Fitting a nanobody to UDP-glycosyltransferase 83A1-like

How does a binder cover nonpolar side chains without stranding the charges between them? This site on UDP-glycosyltransferase 83A1-like, from Poales, mixes leucines, valines and prolines with acidic and basic residues, across helices, strands and loops.

Target sequence: MAAPHVLALPFPAQGHVIPLMQLSHRLVEHGVEVTFVNTEANHALELDAMPADGAGRPPLDGIHLVGVPDGLADGDDRKDIGKLVDALPRHMPGCLEELVRRVEASGGTKISWLIADQGMGWAFEVANKLGIRAACF

Starting nanobody: EVQLVESGGGLVQAGGSLGLSCSASGLLFDFVLLGWYRQAPGKQREFVARITSSGRTKYADTVKGRFTISRDNAKNTVYLQMNSLKPEDTAVYYCSSLTFRGRAYWGQGTLVTVSS

Predicted starting complex, target first:
């Protein structure tokens, strides 16, 4: 029986991303494939902070990190939770649908589960539309 | 498996131009952030440029106005166009894709030598 492929969707604010990433790491340790959704803004911050001497580092932990837009402009304050909450459900659903389609089209294990942060409640409607099982984190 | 393969390196005269490319496989290319780094002999690897999945770019101050990063998602390829090259640009250039907590996939590098 093949292990599932999980889409992990944190609320993209401090204090929410790391705990779901820690769960994702444990899932990979148990053979679960994980695609972890970050916002482009957060993803760029991680790359900008990456140490330059990372050449030849060991293979990935088995988590596929992807970046999608949060729907905010470059000048918008990402600490403004109200703006973030308003933008995510307008812009991110379409990106998630495309991501799921691309994973399935790639010939790999299709995404069959969504694990979404409590603050990403709109994502359960996306999971229902796509026929994907969902769990709250 | 993830593979990043750089190409396009070579010898070029100061003031000249050179285009690098990096072919990626094993990634959901449309959804990943990509970057270029370089390492001169005896020096630490340094940031050159990066591009988000939506096409937003950032450059090191030392290359702004001279280098352009771009991506072609249909070809799973990221490019670095280098113009107005200086001997100080001599380095091995590495393509990278960030993963988690400062870990990244890296290519093996392509050597660029700029002669005076």
């Amino acid at each position: 029986m093949a292990a599932p492929h999980v889409l992990a969707l944190p609320f993209p604010a401090q204090g929410h991303v790391i705990p779901l990433m820690q769960l994702s790491h444990r899932l990979v340790e148990h053979g679960v494939e994980v695609t972890f959704v970050n916002t482009e803004a957060n993803h760029a911050l991680e790359l900008d902070a990456m140490p330059a001497d990372g050449a030849g580092r060991p293979p990935l932990d088995g988590i596929h990190l992807v970046g999608v837009p949060d729907g905010l402009a470059d000048g918008d304050d990402r600490k403004d939770i109200g703006k973030l909450v308003d933008a995510l459900p307008r812009h991110m659903p379409g990106c998630l649908e495309e991501l799921v389609r691309r994973v399935e089209a790639s010939g790999g294990t299709k995404i069959s589960w969504l694990i979404a942060d409590q603050g990403m409640g709109w994502a359960f409607e996306v999971a229902n539309k796509l026929g994907i099982r969902a769990a709250c984190f | 498996e993830v593979q990043l393969v750089e190409s396009g390196g070579g010898l070029v005269q100061a003031g000249g131009s050179l285009g690098l490319s990096c072919s990626a496989s094993g990634l959901l290319f449309d959804f990943v952030l990509l970057g270029w780094y370089r390492q001169a002999p005896g020096k630490q690897r340094e940031f050159v440029a990066r591009i988000t999945s939506s096409g937003r770019t950032k450059y090191a101050d030392t290359v702004k106005g001279r280098f352009t990063i771009s991506r072609d998602n249909a070809k799973n390829t990221v490019y670095l166009q280098m113009n107005s090259l200086k001997p100080e640009d001599t380095a091995v250039y590495y393509c990278s894709s960030l993963t988690f907590r400062g870990r990244a996939y890296w290519g093996q590098g392509t050597l660029v030598t700029v002669s005076s």

All structures here are computed models, and every binding outcome is predicted from them rather than measured. Numbering runs sequentially along each chain, not by an antibody scheme.

At the start, the binder's CDR1 loop rests against target V66 and its neighbours, CDR2 makes polar contacts with target E40, D48 and D74, and CDR3 reaches target M21, H43 and M50. Each round makes changes to the incumbent, the best design so far.

Round 1. Is the T99L variant, changed in CDR3, predicted to bind more tightly or more loosely than the incumbent? Result: Neither; predicted affinity is about the same. The threonine only grazes target L65, while leucine packs against target P59 and L65 and makes a backbone hydrogen bond to target H43. Binder R50 loses its packing with target L47, which may offset the gain. The starting design stays.

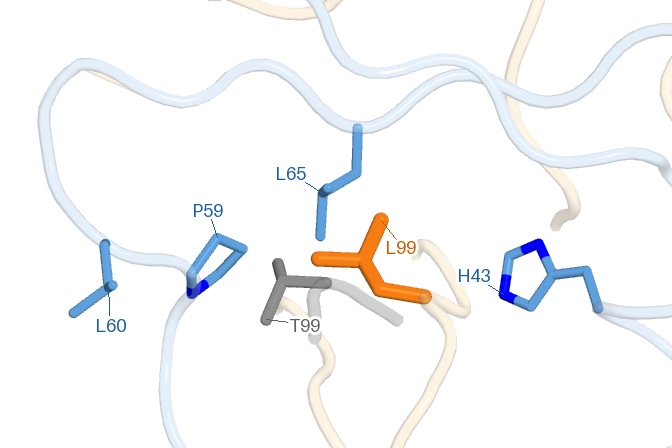
T99L near target H43, P59 and L65, with the old side chain gray, the new one orange and target residues blue. Only one of the repeated predictions is pictured each time, with dashes for its possible hydrogen bonds; the text follows the consensus of the predictions, so the two can differ.

Round 2. Should L28R and F31M in CDR1, with T52K in CDR2, count as a gain in binding? Result: No, the predicted loss is large. In the incumbent, binder L28 packs against target V66 and V103, binder F31 against target V66, V68, E98, L99 and R102, and binder T52 skims target E40. The variant cannot be placed reliably, so its contacts are unknown. Disturbed nonpolar packing is a plausible cause, but no single change can be blamed.

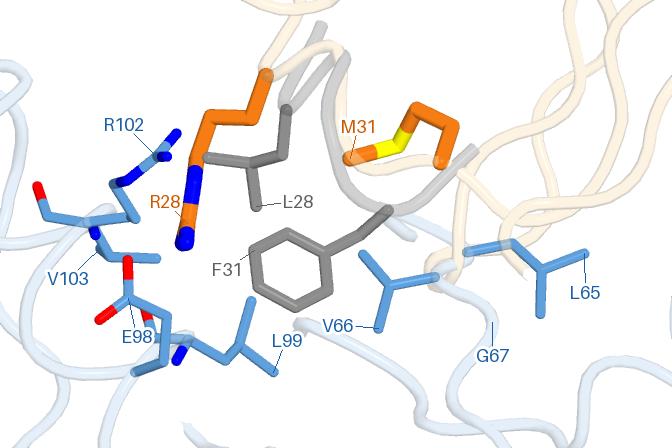
F31M and L28R, laid onto the earlier design's pose, near target V66, L99, R102 and V103.

Round 3. Does combining V32I in CDR1 with T99I and F100I in CDR3 sacrifice binding strength? Result: Yes, predicted strength falls. Binder V32 and T99 hardly reach target L65, and binder F100 lies against target M21. Isoleucine adds branched bulk at the first two positions and removes a ring at the third. With no dependable model of the new complex, contacts cannot explain the loss.

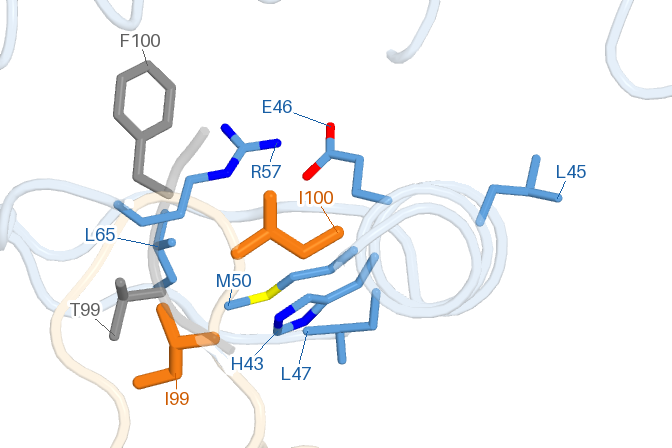
F100I and T99I among target H43, E46, L47, M50 and L65.

Round 4. Does G102F in CDR3 make a tighter or a looser binder? Result: Looser, by prediction. The glycine makes only glancing contact with target M50 and R57, and the variant's position on the target is uncertain. The loop may need glycine's flexibility or lack room for a ring. The starting design remains the incumbent.

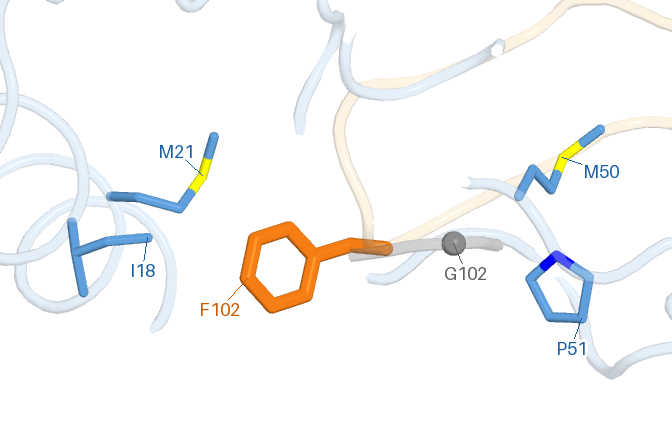
G102F, laid onto the earlier design's pose, near target I18, M21 and M50.

Round 5. Should the CDR3 changes R101Y, R103Y and A104S be considered a gain? Result: Yes, predicted binding improves. Binder R101 only brushes target I18, whereas Y101 packs against target V17, I18, M21 and E46. Binder R103 holds a positive charge near target R57, itself positive; Y103 instead hydrogen-bonds to target H25 and R57 and packs against both, plus target P58, P59 and L65. Position 104 trades packing with target M50 for a backbone hydrogen bond to target R57. Less repulsion and broader packing probably help, though the contributions cannot be separated. All three changes carry forward.

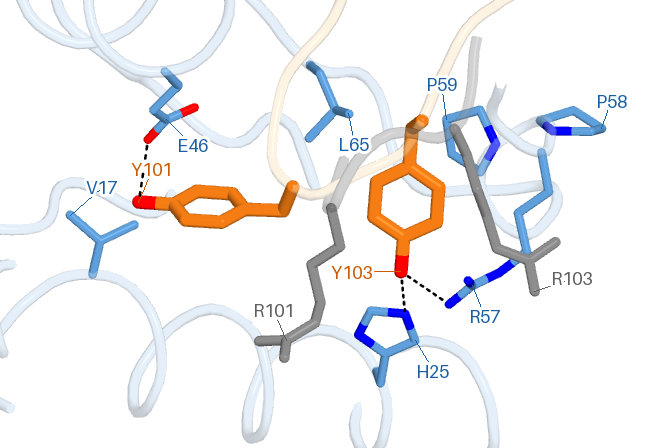
R103Y and R101Y with target V17, H25, E46, R57, P58 and P59.

Round 6. Does S104T in CDR3 cost binding strength? Result: Yes, modelled binding weakens. The backbone hydrogen bond with target R57 survives, while binder Y103 loses packing with target H25 and binder F100 gains it with target E46. The extra methyl group may nudge the loop, but the contacts offer no clear cause. Serine stays.

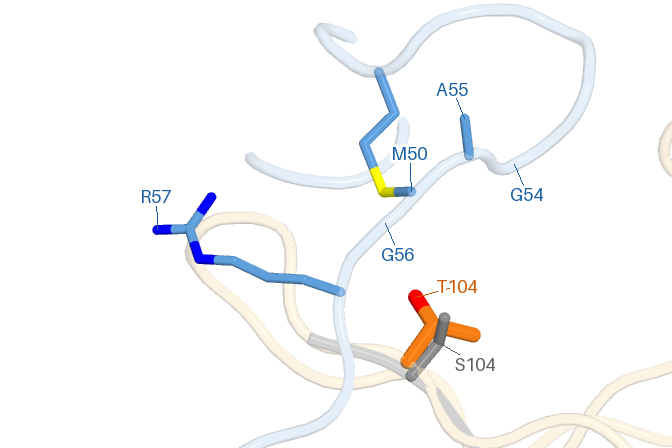
S104T beside target G54, A55, G56 and R57.

Round 7. On the present incumbent, does T99L tighten or loosen binding? Result: It tightens predicted binding. The threonine now packs against target L65 and makes a backbone hydrogen bond to target H43. Leucine gives up that bond but reaches both target P59 and L65, a nonpolar pair suited to it. Some contacts elsewhere go, including binder Y103 against target H25. The same change is neutral in round 1, so its value seems to depend on the remodelled CDR3. T99L is kept.

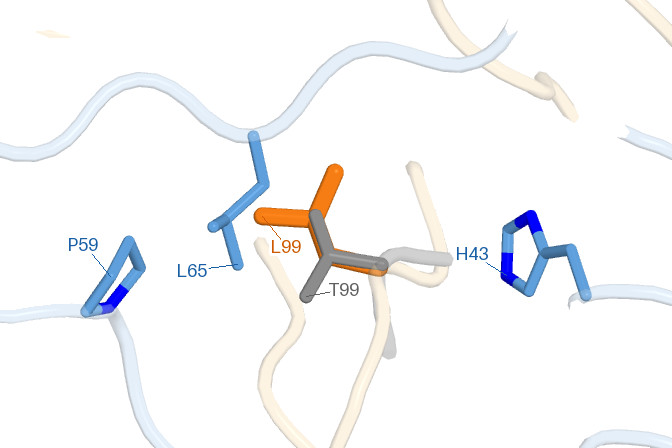
T99L with target H43, P59 and L65.

Round 8. Is Y103L in CDR3 a gain-of-binding change? Result: No, it is predicted to lose binding. Leucine still meets target R57, P59 and L65 but misses target P58, and binder L99 gains a backbone hydrogen bond to target H43. A flat ring probably covers the two prolines better than a branched chain does. Tyrosine stays.

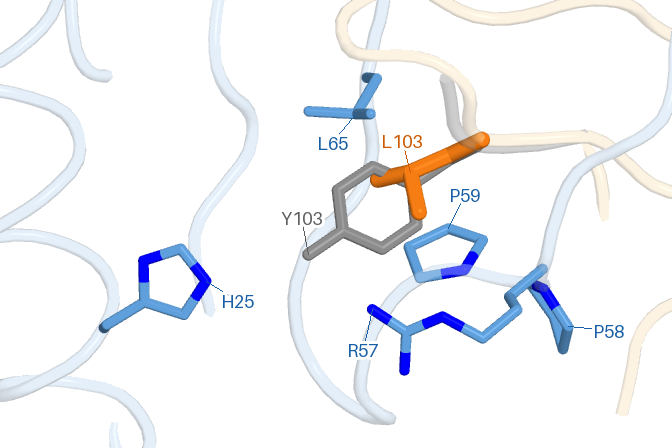
Y103L with target R57, P58, P59 and L65.

Round 9. Does R56K in CDR2 sacrifice binding strength? Result: No, predicted strength is roughly preserved. Arginine and lysine each form a salt bridge with target D74, suggesting that either positive group serves here. The incumbent keeps its arginine.

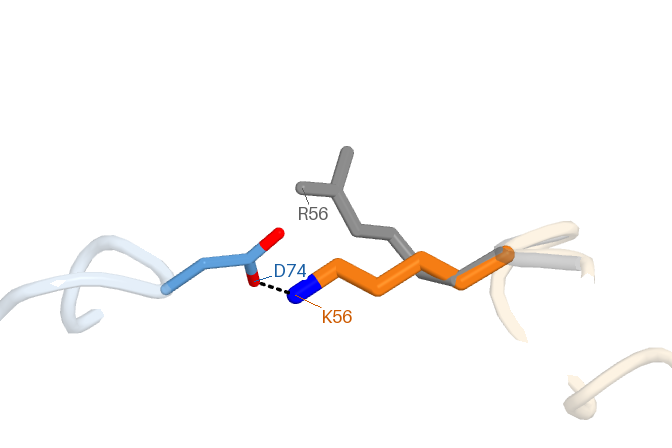
R56K beside target D74.

Round 10. With F31S, S53T and F100S, one in each CDR, is binding tighter or looser? Result: Much looser, by prediction. Binder S31 keeps target V66 and the backbone bond to target G67, and hydrogen-bonds to target R102, but loses the ring's packing with target V68, E98, L99 and R102. Binder T53 retains one of serine's three hydrogen bonds, to target E40. Binder F100, by now against target N38, H43 and L65, becomes a serine that reaches only the first. Removing two rings probably costs more than the new hydrogen bonds repay, though no change is isolated. None is kept.

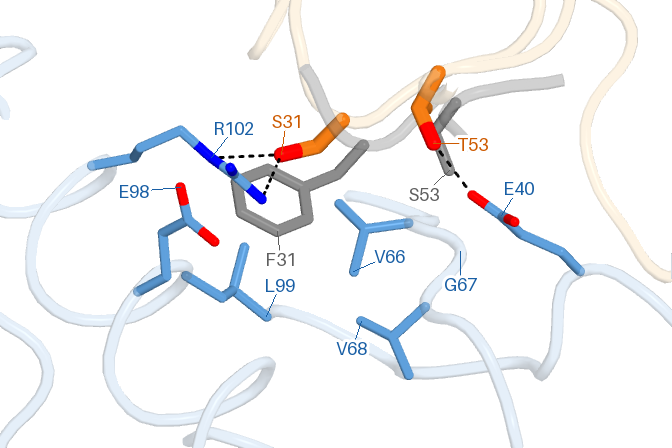
F31S and S53T with target E40, V66, G67, L99 and R102.

Round 11. Do R50P and S53V in CDR2, with F100L in CDR3, amount to a gain? Result: No, computed binding declines. Proline packs against target L47 and M50 but cannot keep the arginine's salt bridge with target D48. Valine replaces hydrogen bonds to target E40 and G67 with packing against the latter alone. Leucine holds target N38 but exchanges target H43 and L65 for N42 and E46. Any of these could contribute, and all three are dropped.

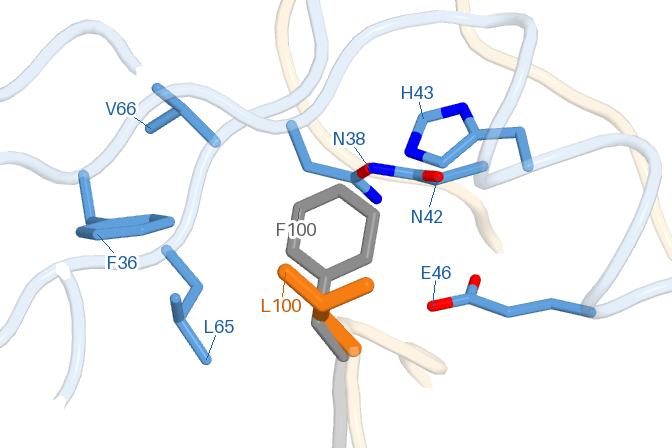
F100L among target N38, N42, H43, E46 and L65.

Round 12. Does F100L alone give up binding strength? Result: Yes, the predicted loss is large. Leucine keeps target N38 and H43 and adds target E46, but loses target L65. The phenyl ring apparently fills this space between strand and helix in a way leucine cannot. The contacts do not explain why this change fares worse alone than in round 11. Phenylalanine stays.

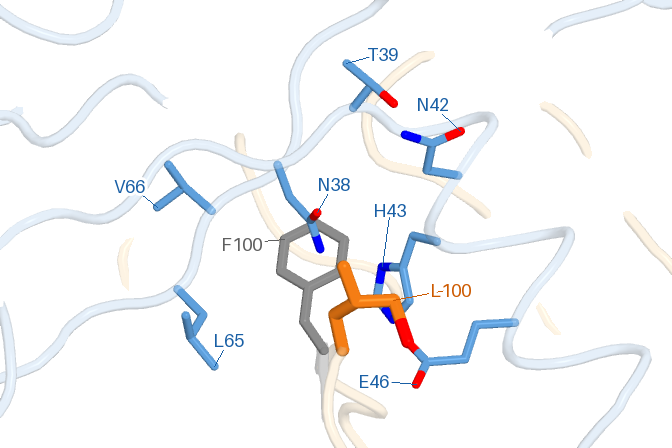
F100L with target N38, H43, E46 and L65.

Round 13. Is the L33F variant, changed in CDR1, a tighter or a looser binder? Result: Tighter, by prediction. The leucine at this stage packs only against target H43, while phenylalanine spans target E40, H43, A44 and L47. These line one face of a helix, which the broader ring probably covers more fully. New backbone hydrogen bonds also join binder F47, L99 and G102 to target A52, H43 and R57, respectively. L33F carries forward.

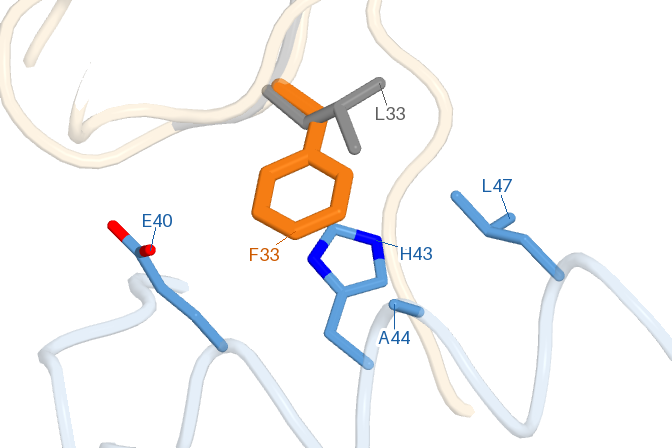
L33F with target E40, H43, A44 and L47.

Round 14. Should D30S in CDR1, with T52S and S53L in CDR2, be called a gain? Result: Yes, the variant is predicted to gain binding. Binder position 30 swaps a salt bridge with target R102 for a hydrogen bond. Binder S52 packs against and hydrogen-bonds to target E40, which the threonine scarcely reaches. Position 53 gives up its own hydrogen bond to that glutamate and packs against target E40, G67 and V68. The two neighbours may be dividing the work, one satisfying the carboxylate while the other buries surface. The credit belongs to the set, and all three are kept.

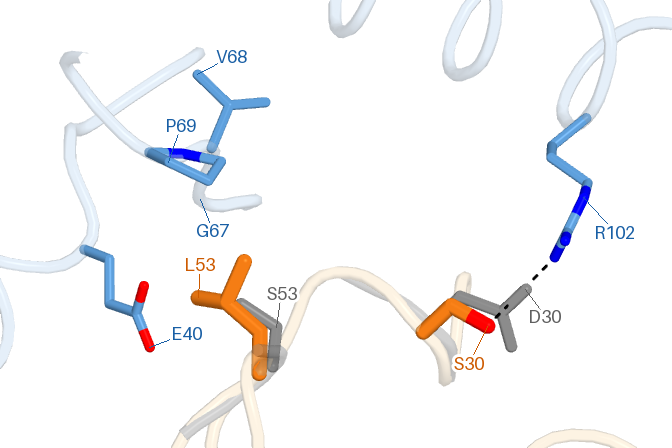
S53L and D30S with target E40, G67, V68 and R102.

Round 15. Do F33R, L53S and Y103F, one in each CDR, sacrifice strength? Result: Yes, predicted strength drops sharply. Arginine keeps target H43 and L47 and hydrogen-bonds to the backbone of target E40, but no longer packs against that residue or target A44. Serine trades leucine's packing for hydrogen bonds to target E40 and G67. Binder F103 meets the same four residues as the tyrosine, so suspicion falls on the other two changes, without proof. The incumbent stands.

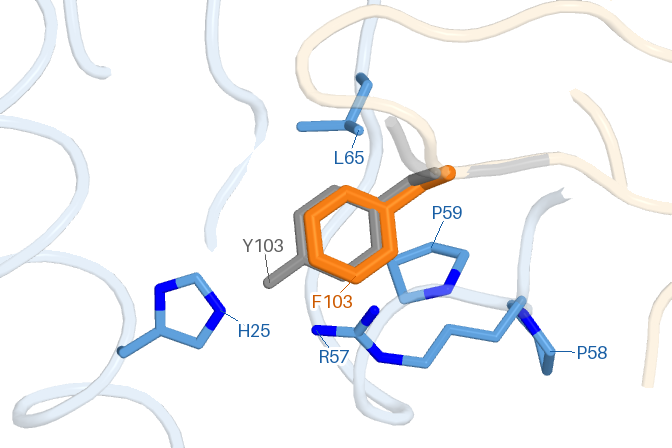
Y103F with target R57, P58, P59 and L65.

Round 16. Does F33A in CDR1, with Y103G and S104A in CDR3, give a tighter or a looser binder? Result: A far looser one, by prediction. Binder A33 hardly reaches target H43 and L47. Binder G103 forfeits the ring's packing with target R57, P58, P59 and L65, and binder A104 loses hydrogen bonds to the backbones of target G56 and R57. Uncovering the helix and the loop together probably explains the size of the loss. The changes are discarded.

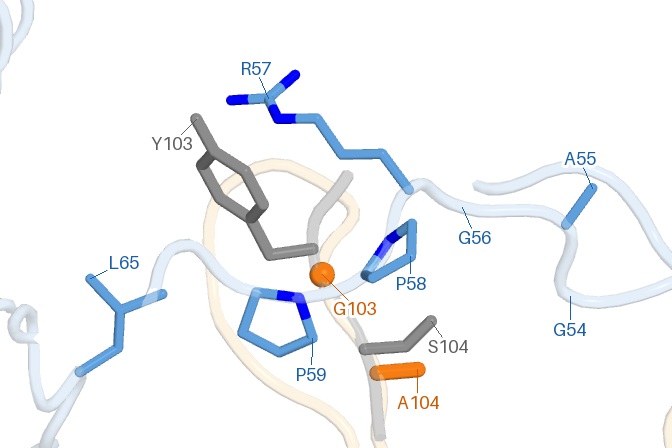
Y103G and S104A with target G56, R57, P58, P59 and L65.

The best design overall comes from round 14 and carries D30S, L33F, T52S, S53L, T99L, R101Y, R103Y and A104S. It is predicted to bind far better than the starting nanobody, and its interface is modelled with confidence.

Final sequence: EVQLVESGGGLVQAGGSLGLSCSASGLLFSFVFLGWYRQAPGKQREFVARISLSGRTKYADTVKGRFTISRDNAKNTVYLQMNSLKPEDTAVYYCSSLLFYGYSYWGQGTLVTVSS

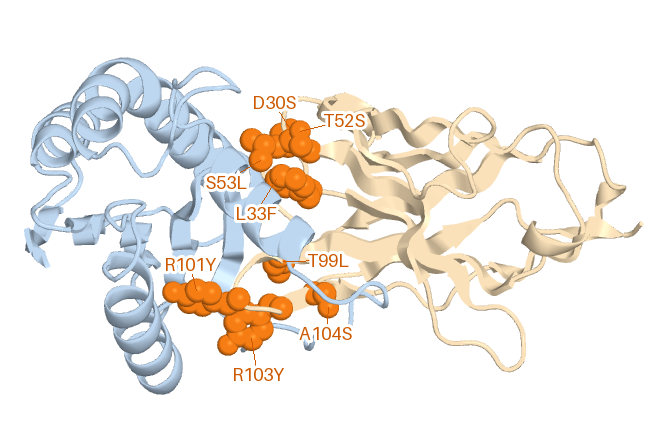
The whole final complex, with the target pale blue, the binder pale orange and side chains that differ from the start as orange spheres.

What does this target want from a binder? The predictions favor broad rings on several neighbouring patches. Single changes support binder F33 along the target helix from E40 to L47, binder F100 against target N38, H43 and L65, and binder Y103 over target P58 and P59. Binder F31, near target V66 and L99, and binder Y101, on target V17, I18 and M21, have support only from combined changes. Leucine suits binder position 99 once CDR3 is remodelled, and position 53 in company with binder S30 and S52.

Around this packing, the favored design offers serines at 52 and 54 to target E40, positive charges at 50 and 58 to target D48, and arginine at 56, where lysine does about as well, to target D74. The predictions argue against replacing the rings with small or aliphatic side chains, against adding bulk at binder G102 or S104, and, less directly, against placing a positive charge beside target R57.